A helix rich in leucine, methionine and phenylalanine, with arginines alongside, poses a mixed chemical problem: a partner has to cover a greasy surface while accommodating the charges beside it. Here that surface belongs to a bacterial transferase hexapeptide (six repeats) protein, and the partner is an 82-residue minibinder.

Target sequence: MIHLRLADFLSALLYRMLGRVFGMFGAYGRGARIVRPRHIFGARNIYLGPDASILGGAYLIARGGTDQPPRLELAEGAAVGHLAHIVCLRRVSIGAHALLADRVFITDNGHSYADAGRPIVQQPLQYLGDAEIGPGSWVGEGASIIAARVGRNCVIAAGAVVTRDIPDYSVAVGAPARVVRRYCPERQAWLRTGSDGNFTE

Starting binder: MKLSDDQKEEIVEFFRGLIEQNGLDPEILDEVIEKVDDEDFAFEPLDDYVEELADELPDDRDDIKDFFNGMRSMFDDINANQ

Structure prediction before any mutation:
């Protein structure tokens, strides 16, 4: 136990020094923690709020050829599990106290495939839309957020693939993800919804 | 030398992490905090504390000492370029 914890602790301390003492990140809030990342490309475009954390093995890429520098932002207390894969060409944001489980994939871009006469690998990356996870939301293990906004206090089921916006206070499941429950303030309860997000109960 | 507030915090966190997570003597941390706050800071007086912690965690001795010496070198370099 101690040997695994020591390596993680020393790695987190190294990244704190790089962020706080050497200014290598866009922001590195007090108490923020990055543990044994696999890759960080574009650290100056990554903004960590106070107590934001990223557990081991993350792939963080915040660089690209847009008109503006990318902005990958984790707000205060946002927690990202192991082996996250986050790719930011323009804007990816993780809201305050959002909880992302292990192996979450988030991207605001993808390869163009518009030219049917060329292999897709030879076509450029393009911005597809901001990717956002609202404050207090819980994103399950292995879920993907692709150019879409997940609202505040949502639940994204494990393995779900979110390609369209999810309203605040919603539970979404599946690939492609669909809203199946929403909080109803009048009834103070989480109620079932249809695929359009409207209550059925 | 004169440490920045951020440099002080990182030195303290190195010792705090080792001590608290391993249930080691908290008095060492109090002494480190006191030395770090001294305007005439030098890394050498901390070598004895690092050695003591390394003795308590013998499987990790080299990693502990290498990290501390790396931190010293990094802070010496940045402070020398001011």
């Amino acid at each position: 136990m101690i040997h695994l914890r020591l390596a993680d602790f020393l790695s987190a301390l190294l990244y704190r020094m790089l962020g706080r003492v050497f200014g290598m990140f866009g922001a590195y809030g007090r108490g923020a923690r990055i543990v044994r990342p696999r890759h960080i490309f574009g650290a100056r475009n990554i903004y960590l709020g106070p107590d934001a954390s990223i557990l081991g093995g993350a792939y963080l890429i915040a660089r690209g050829g847009t008109d503006q520098p990318p902005r990958l932002e984790l707000a205060e207390g946002a927690a990202v599990g192991h082996l996250a894969h986050i790719v930011c060409l323009r804007r990816v944001s993780i809201g305050a106290h959002a909880l992302l489980a292990d192996r979450v994939f988030i991207t605001d871009n993808g390869h163009s495939y518009a030219d049917a006469g060329r292999p897709i690998v030879q076509q450029p990356l393009q911005y597809l839309g901001d990717a956002e996870i609202g404050p207090g939301s819980w994103v399950g293990e292995g879920a993907s957020i692709i150019a879409a906004r997940v609202g505040r206090n949502c639940v994204i089921a494990a393995g779900a693939v979110v390609t369209r916006d999810i309203p605040d206070y919603s539970v979404a499941v599946g690939a492609p993800a669909r809203v199946v429950r929403r909080y109803c303030p009048e009834r103070q309860a989480w109620l079932r919804t249809g695929s359009d997000g409207n209550f059925t109960e | 030398m004169k440490l920045s507030d951020d440099q002080k915090e990182e030195i303290v966190e190195f010792f705090r992490g080792l001590i608290e997570q391993n249930g080691l003597d908290p008095e060492i941390l109090d002494e480190v905090i006191e030395k770090v706050d001294d305007e005439d800071f030098a890394f050498e007086p901390l070598d004895d504390y690092v050695e003591e912690l390394a003795d308590e965690l013998p499987d990790d001795r080299d990693d502990i000492k290498d990290f501390f010496n790396g931190m010293r070198s990094m802070f010496d370099d940045i402070n020398a370029n001011q």

All structures and outcomes here are computed predictions, and real binding may differ. Mutations are always in the binder, and each mutant is compared with the parent sequence, the best design up to that point.

The first mutant, D6N+E10I, replaces two acids on helix 1. D6 forms a salt bridge with target R20, while E10 pairs with target R16 and lies against M17. The predicted effect is positive, and both mutations are kept. N6 hydrogen-bonds to target R20, and I10 covers target L13 as well as R16 and M17. The added nonpolar contact is a plausible cause, though the two changes are not separated here.

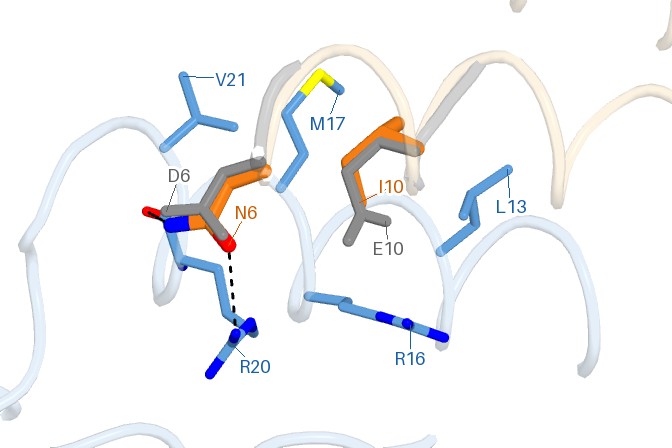
D6N+E10I beside target L13, R16, M17 and R20, with old side chains gray, new ones orange and target residues blue. In every panel, a dashed line is a polar contact in that particular model; the discussion ignores those that don't recur across predictions.

In E13D+D60Y, the helix 1 glutamate being replaced only grazes target F9, L13 and R16, while loop residue D60 hydrogen-bonds to target H3 and touches L6. The prediction is essentially unchanged, so the parent sequence stays. D13 bridges to target R16 and Y60 spreads over target I2, H3 and L6, but the extra contacts bring no net benefit.

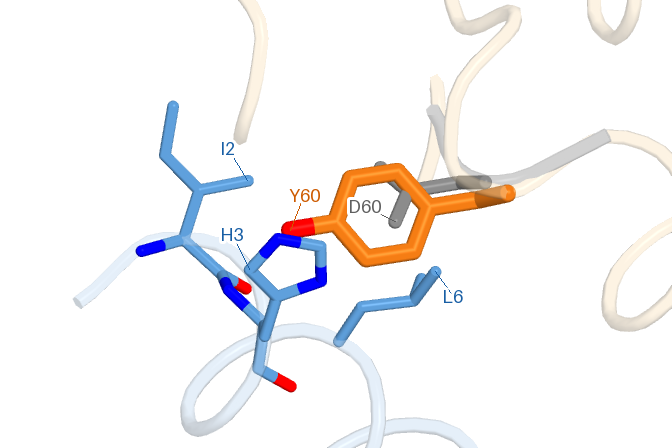
D60Y with target I2, H3 and L6.

I10L+F67P alters I10, which sits on target L13, R16 and M17, and helix 4 residue F67, which spans target L10, L13, L14 and M17. The calculation strongly disfavors the pair and cannot place the binder reliably. Proline removes the aromatic ring and probably distorts the helix, although I10L may contribute.

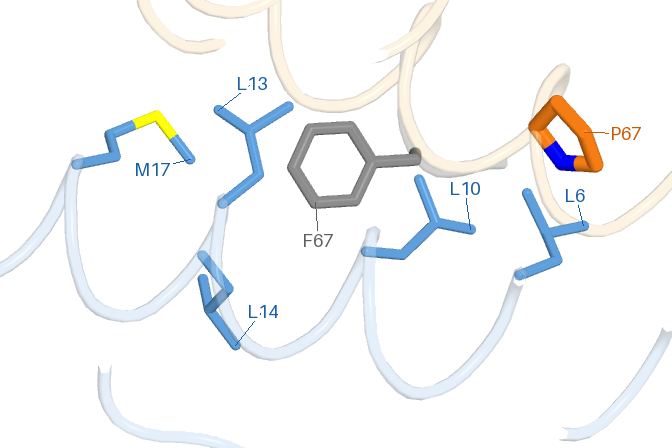
F67P overlaid on the parent's pose, with target L6, L10, L13, L14 and M17.

Next, N6Q+I78V lengthens the amide bonded to target R20 and trims the helix 4 residue resting on target F22. This mutant is a poorer predicted binder. Q6 touches target R20 and V21 without the hydrogen bonds, and V78 still meets target F22. Either the lost bonds or the smaller side chain could be responsible.

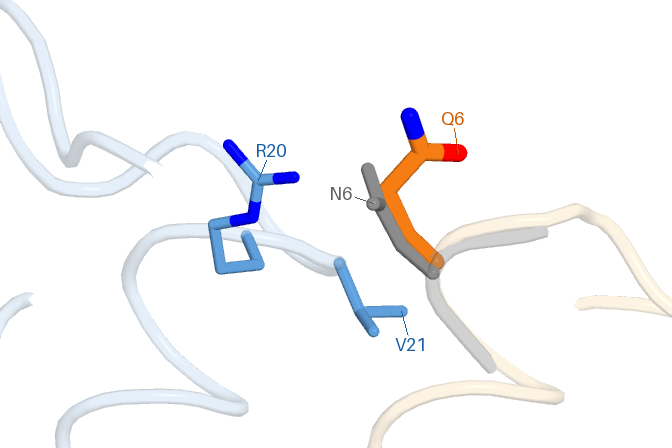
N6Q with target R20 and V21.

Q7E+D60N adds a charge where helix 1 meets target V21 and removes one beside target H3 and L6. The computed effect is neutral, and neither mutation is kept. E7 still touches target V21, and N60 retains target L6 but loses the bond to H3, suggesting that this bond matters little.

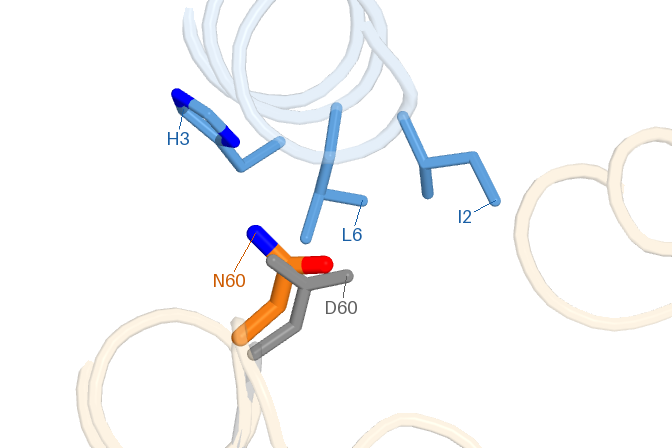
D60N with target I2, H3 and L6.

With I10D+Q21M, an acid replaces the isoleucine over target L13, R16 and M17, and methionine replaces a helix 1 glutamine that skims target F9. The result is expected to be a much weaker binder. D10 pairs with target R16 but gives up L13, while M21 reaches target R5, L6 and F9. Burying a carboxylate against target M17 probably costs more than the salt bridge returns.

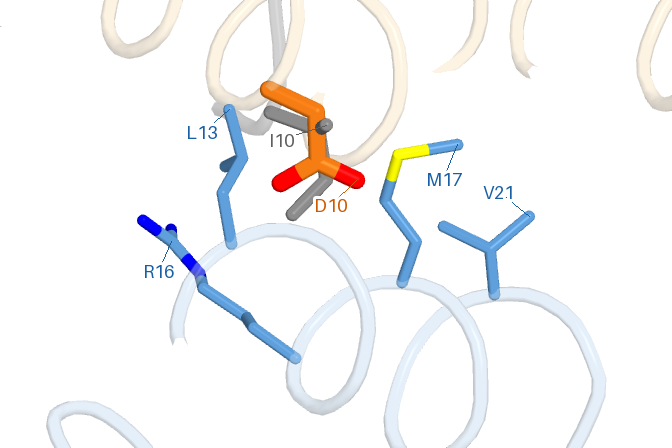
I10D with target L13, R16, M17 and V21.

E13D+G70L shortens the glutamate lying loosely near target R16 and replaces a helix 4 glycine that has no steady contact. It outperforms the parent sequence in silico and takes its place. D13 forms a salt bridge with target R16, whereas L70 only brushes target L14. Since E13D gave no gain alongside D60Y, leucine may be helping by stabilizing the helix, but G70L is never tested alone.

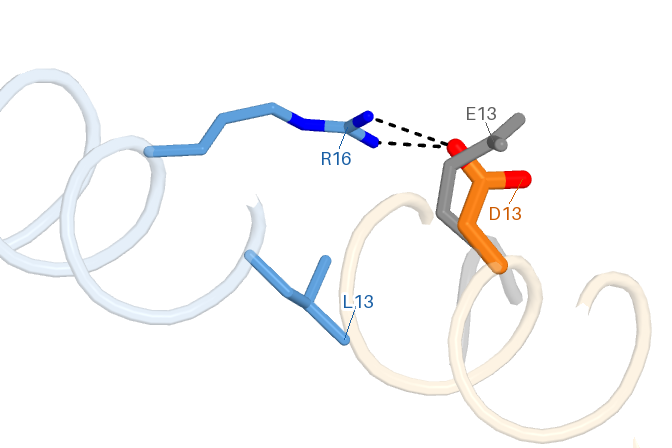
E13D with target L13 and R16.

F67W+M71W enlarges two helix 4 residues, F67 over the target's leucines and M17, and M71 on that same methionine. The predicted effect is strongly negative. No dependable complex emerges, perhaps because two indoles cannot fit in this space.

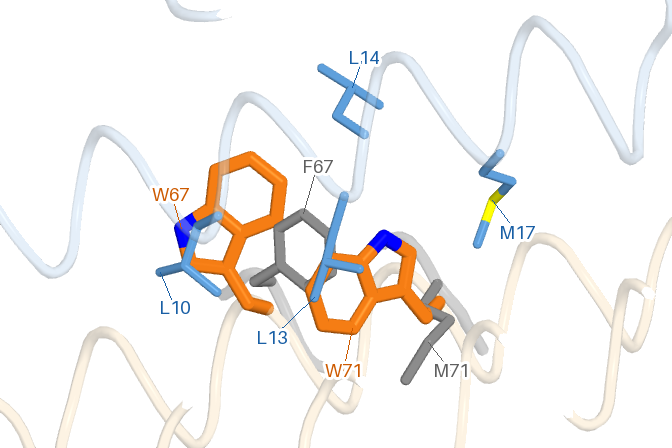
F67W+M71W with target L10, L13, L14 and M17.

D63N+F67L exchanges that same ring for leucine and neutralizes a helix 4 aspartate at the fringe of target L6 and L10. This is a far poorer predicted binder. N63 stays marginal, and L67 holds target L10 and L13 but loses L14 and M17. Leucine seems too small to span the patch.

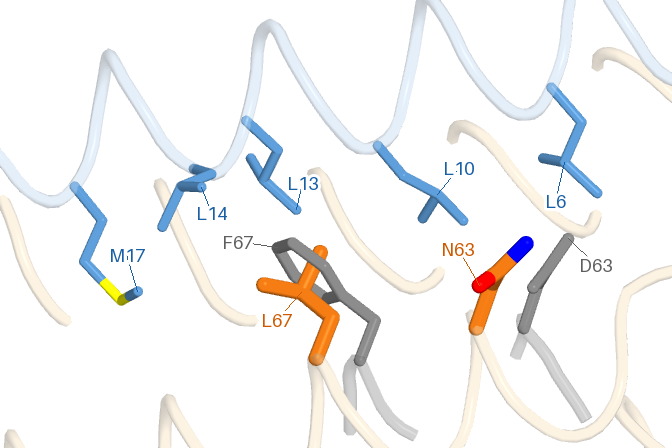
D63N+F67L with target L6, L10, L13, L14 and M17.

On helix 1, F14Q+L18I changes the ring lying on target L10 and L13 and a leucine in light contact with target L6 and F9. The mutant underperforms in silico by a wide margin. Its placement is too uncertain to read contacts from, but a polar amide is presumably a poor cover for two leucines.

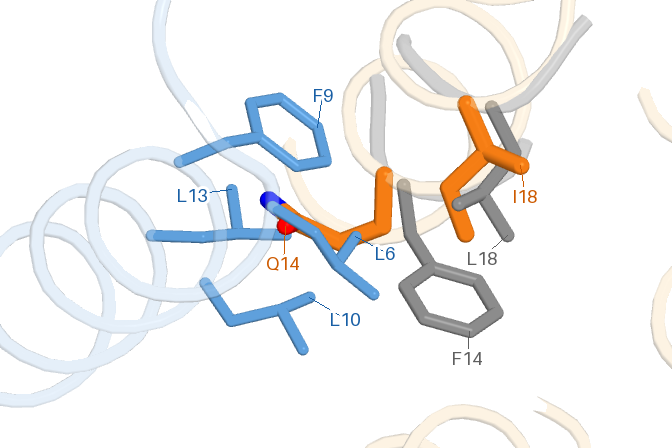
F14Q+L18I overlaid on the parent's pose, with target L6, F9, L10 and L13.

N6D+I78L restores the acid where N6 hydrogen-bonds to target R20 and reshapes the side chain on target F22. The calculation favors it, and it becomes the parent sequence. D6 regains its salt bridge and L78 stays on target F22, so charge pairing or leucine's greater helix propensity could explain the gain. The reversion also hints that E10I drove the first mutant's improvement.

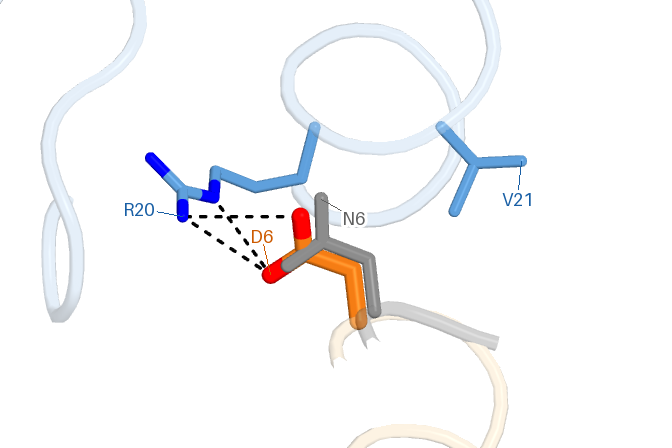
N6D with target R20 and V21.

F14M+Q21M puts methionine in place of both the ring on target L10 and L13 and the glutamine grazing target H3, L4 and F9. Predicted binding holds level, and the parent sequence stands. M14 keeps only target L13, while M21 contacts target R5 and F9, and binder L18 settles onto F9. These gains may offset the lost ring.

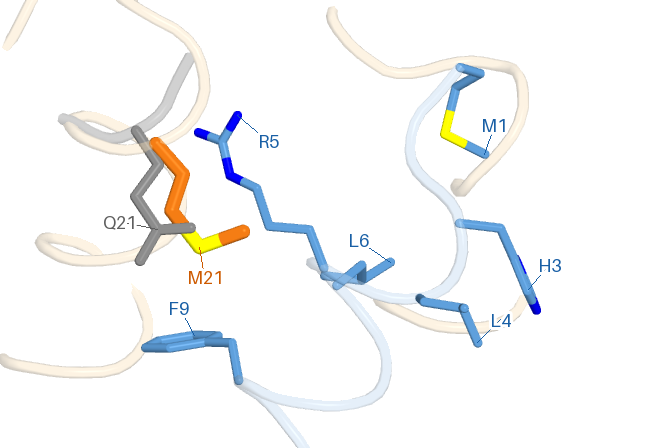
Q21M with target H3, L4, R5, L6 and F9.

D63T+F67A alters the aspartate near target L6 and L10 and strips away the ring covering target L10, L13, L14 and M17. A weaker binder is expected. T63 gains a contact with target L6, but A67 reaches only target L10, probably leaving the patch underfilled. The contacts do not clearly explain why this costs less than D63N+F67L.

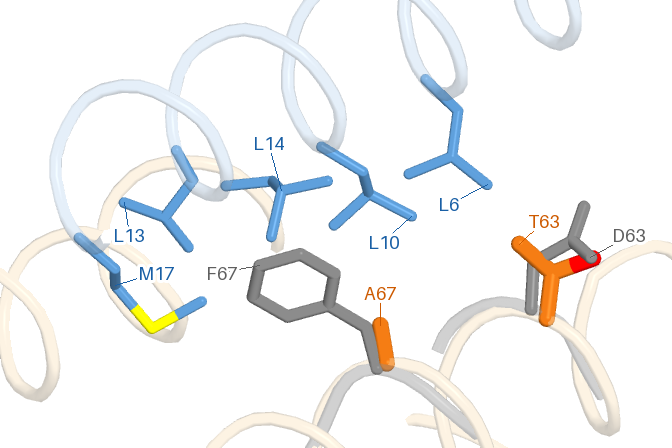
D63T+F67A with target L6, L10, L13, L14 and M17.

I10W+M74V changes the isoleucine on target L13, R16 and M17 together with a helix 4 methionine on target M17 and F22. The combination is heavily disfavored by the calculation. V74 keeps both partners and W10 lies on target L13 and M17, but binder F67 and M71 lose target M17, and binder E9 loses its bridge to target R16. The indole may be wedging the surfaces apart.

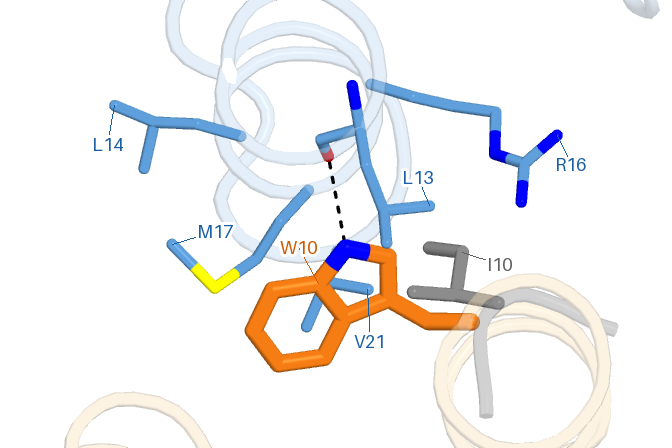
I10W with target L13, L14, R16, M17 and V21.

In D48R+L78A, a charge is reversed on helix 3, where there is no steady target contact, and the leucine on target F22 is cut back. The prediction hardly moves, and neither change is adopted. R48 finds no partner and A78 still meets target F22, although binder F75 loses it. Bulk at position 78 appears dispensable.

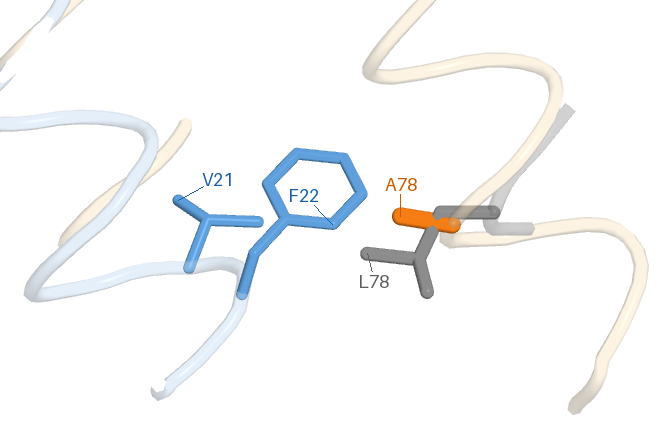
L78A with target V21 and F22.

F14Y+M74I adds a hydroxyl to the ring on target L10 and L13 and puts a branched residue where methionine meets target M17 and F22. The predicted effect is large and negative. Y14 keeps its contacts, but binder I74 and F75 both lose target F22. A buried hydroxyl, β-branching at position 74, or both may be to blame.

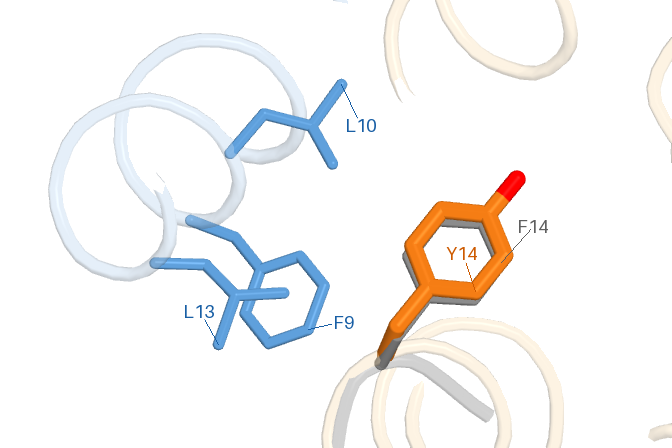
F14Y with target F9, L10 and L13.

F67M+M71Y moves the aromatic ring one helical turn, from the position spanning target L10, L13, L14 and M17 to one touching only M17. This mutant badly underperforms in silico. M67 retains just target L10, and Y71 covers target L13 and M17, while binder E9 and F75 lose target R16 and V21, respectively. A ring at 71 apparently cannot stand in for one at 67.

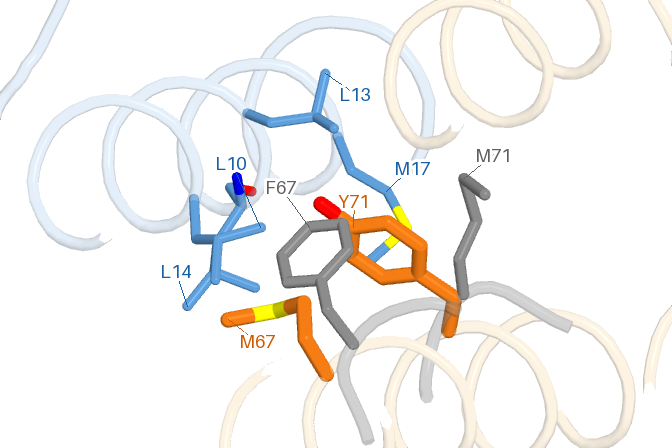
F67M+M71Y with target L10, L13, L14 and M17.

L78Y+N81K changes the leucine on target F22 and a helix 4 asparagine with no steady contact. The calculation is indifferent, leaving the parent sequence in place. Y78 adds target V21 and K81 stays free, again suggesting a tolerant edge.

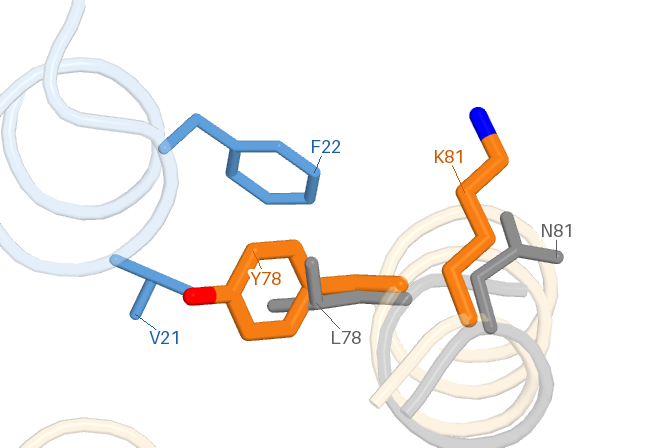
L78Y+N81K with target V21 and F22.

The best design overall comes from the N6D+I78L mutant. It differs from the start by E10I+E13D+G70L+I78L and is a far better predicted binder, with a confidently modelled interface.

Final binder: MKLSDDQKEIIVDFFRGLIEQNGLDPEILDEVIEKVDDEDFAFEPLDDYVEELADELPDDRDDIKDFFNLMRSMFDDLNANQ

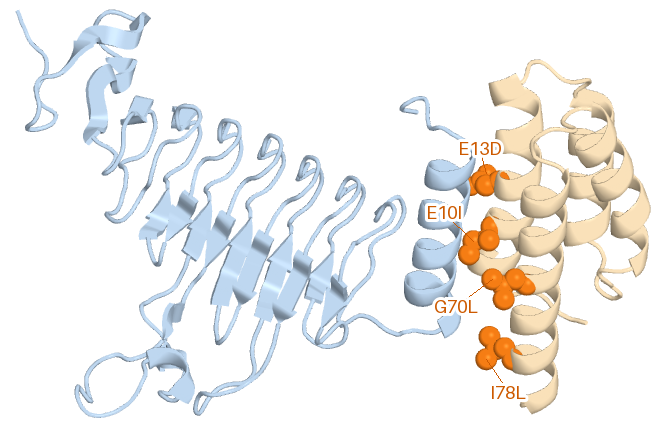
The final complex, with the target pale blue, the binder pale orange and side chains that differ from the start as orange spheres.

The predictions favor a closely fitted nonpolar face, built from helices 1 and 4, over target L10, L13, L14 and M17. At its center they prefer isoleucine to an acid at binder position 10, and phenylalanine at 67, where every mutant carrying a replacement falls behind. Binder F14 and M71 flank this center, and M74, F75 and L78 extend it toward target V21 and F22. Acids are favored along the rim, with binder D6, E9 and D13 facing target R20, R16 and R30, while positions 60 and 78 accept varied side chains. Because the mutations come in pairs, individual blame is tentative, but the calculations argue against charge at 10, polar groups at 14, tryptophan or proline in the center, and β-branched residues at 74.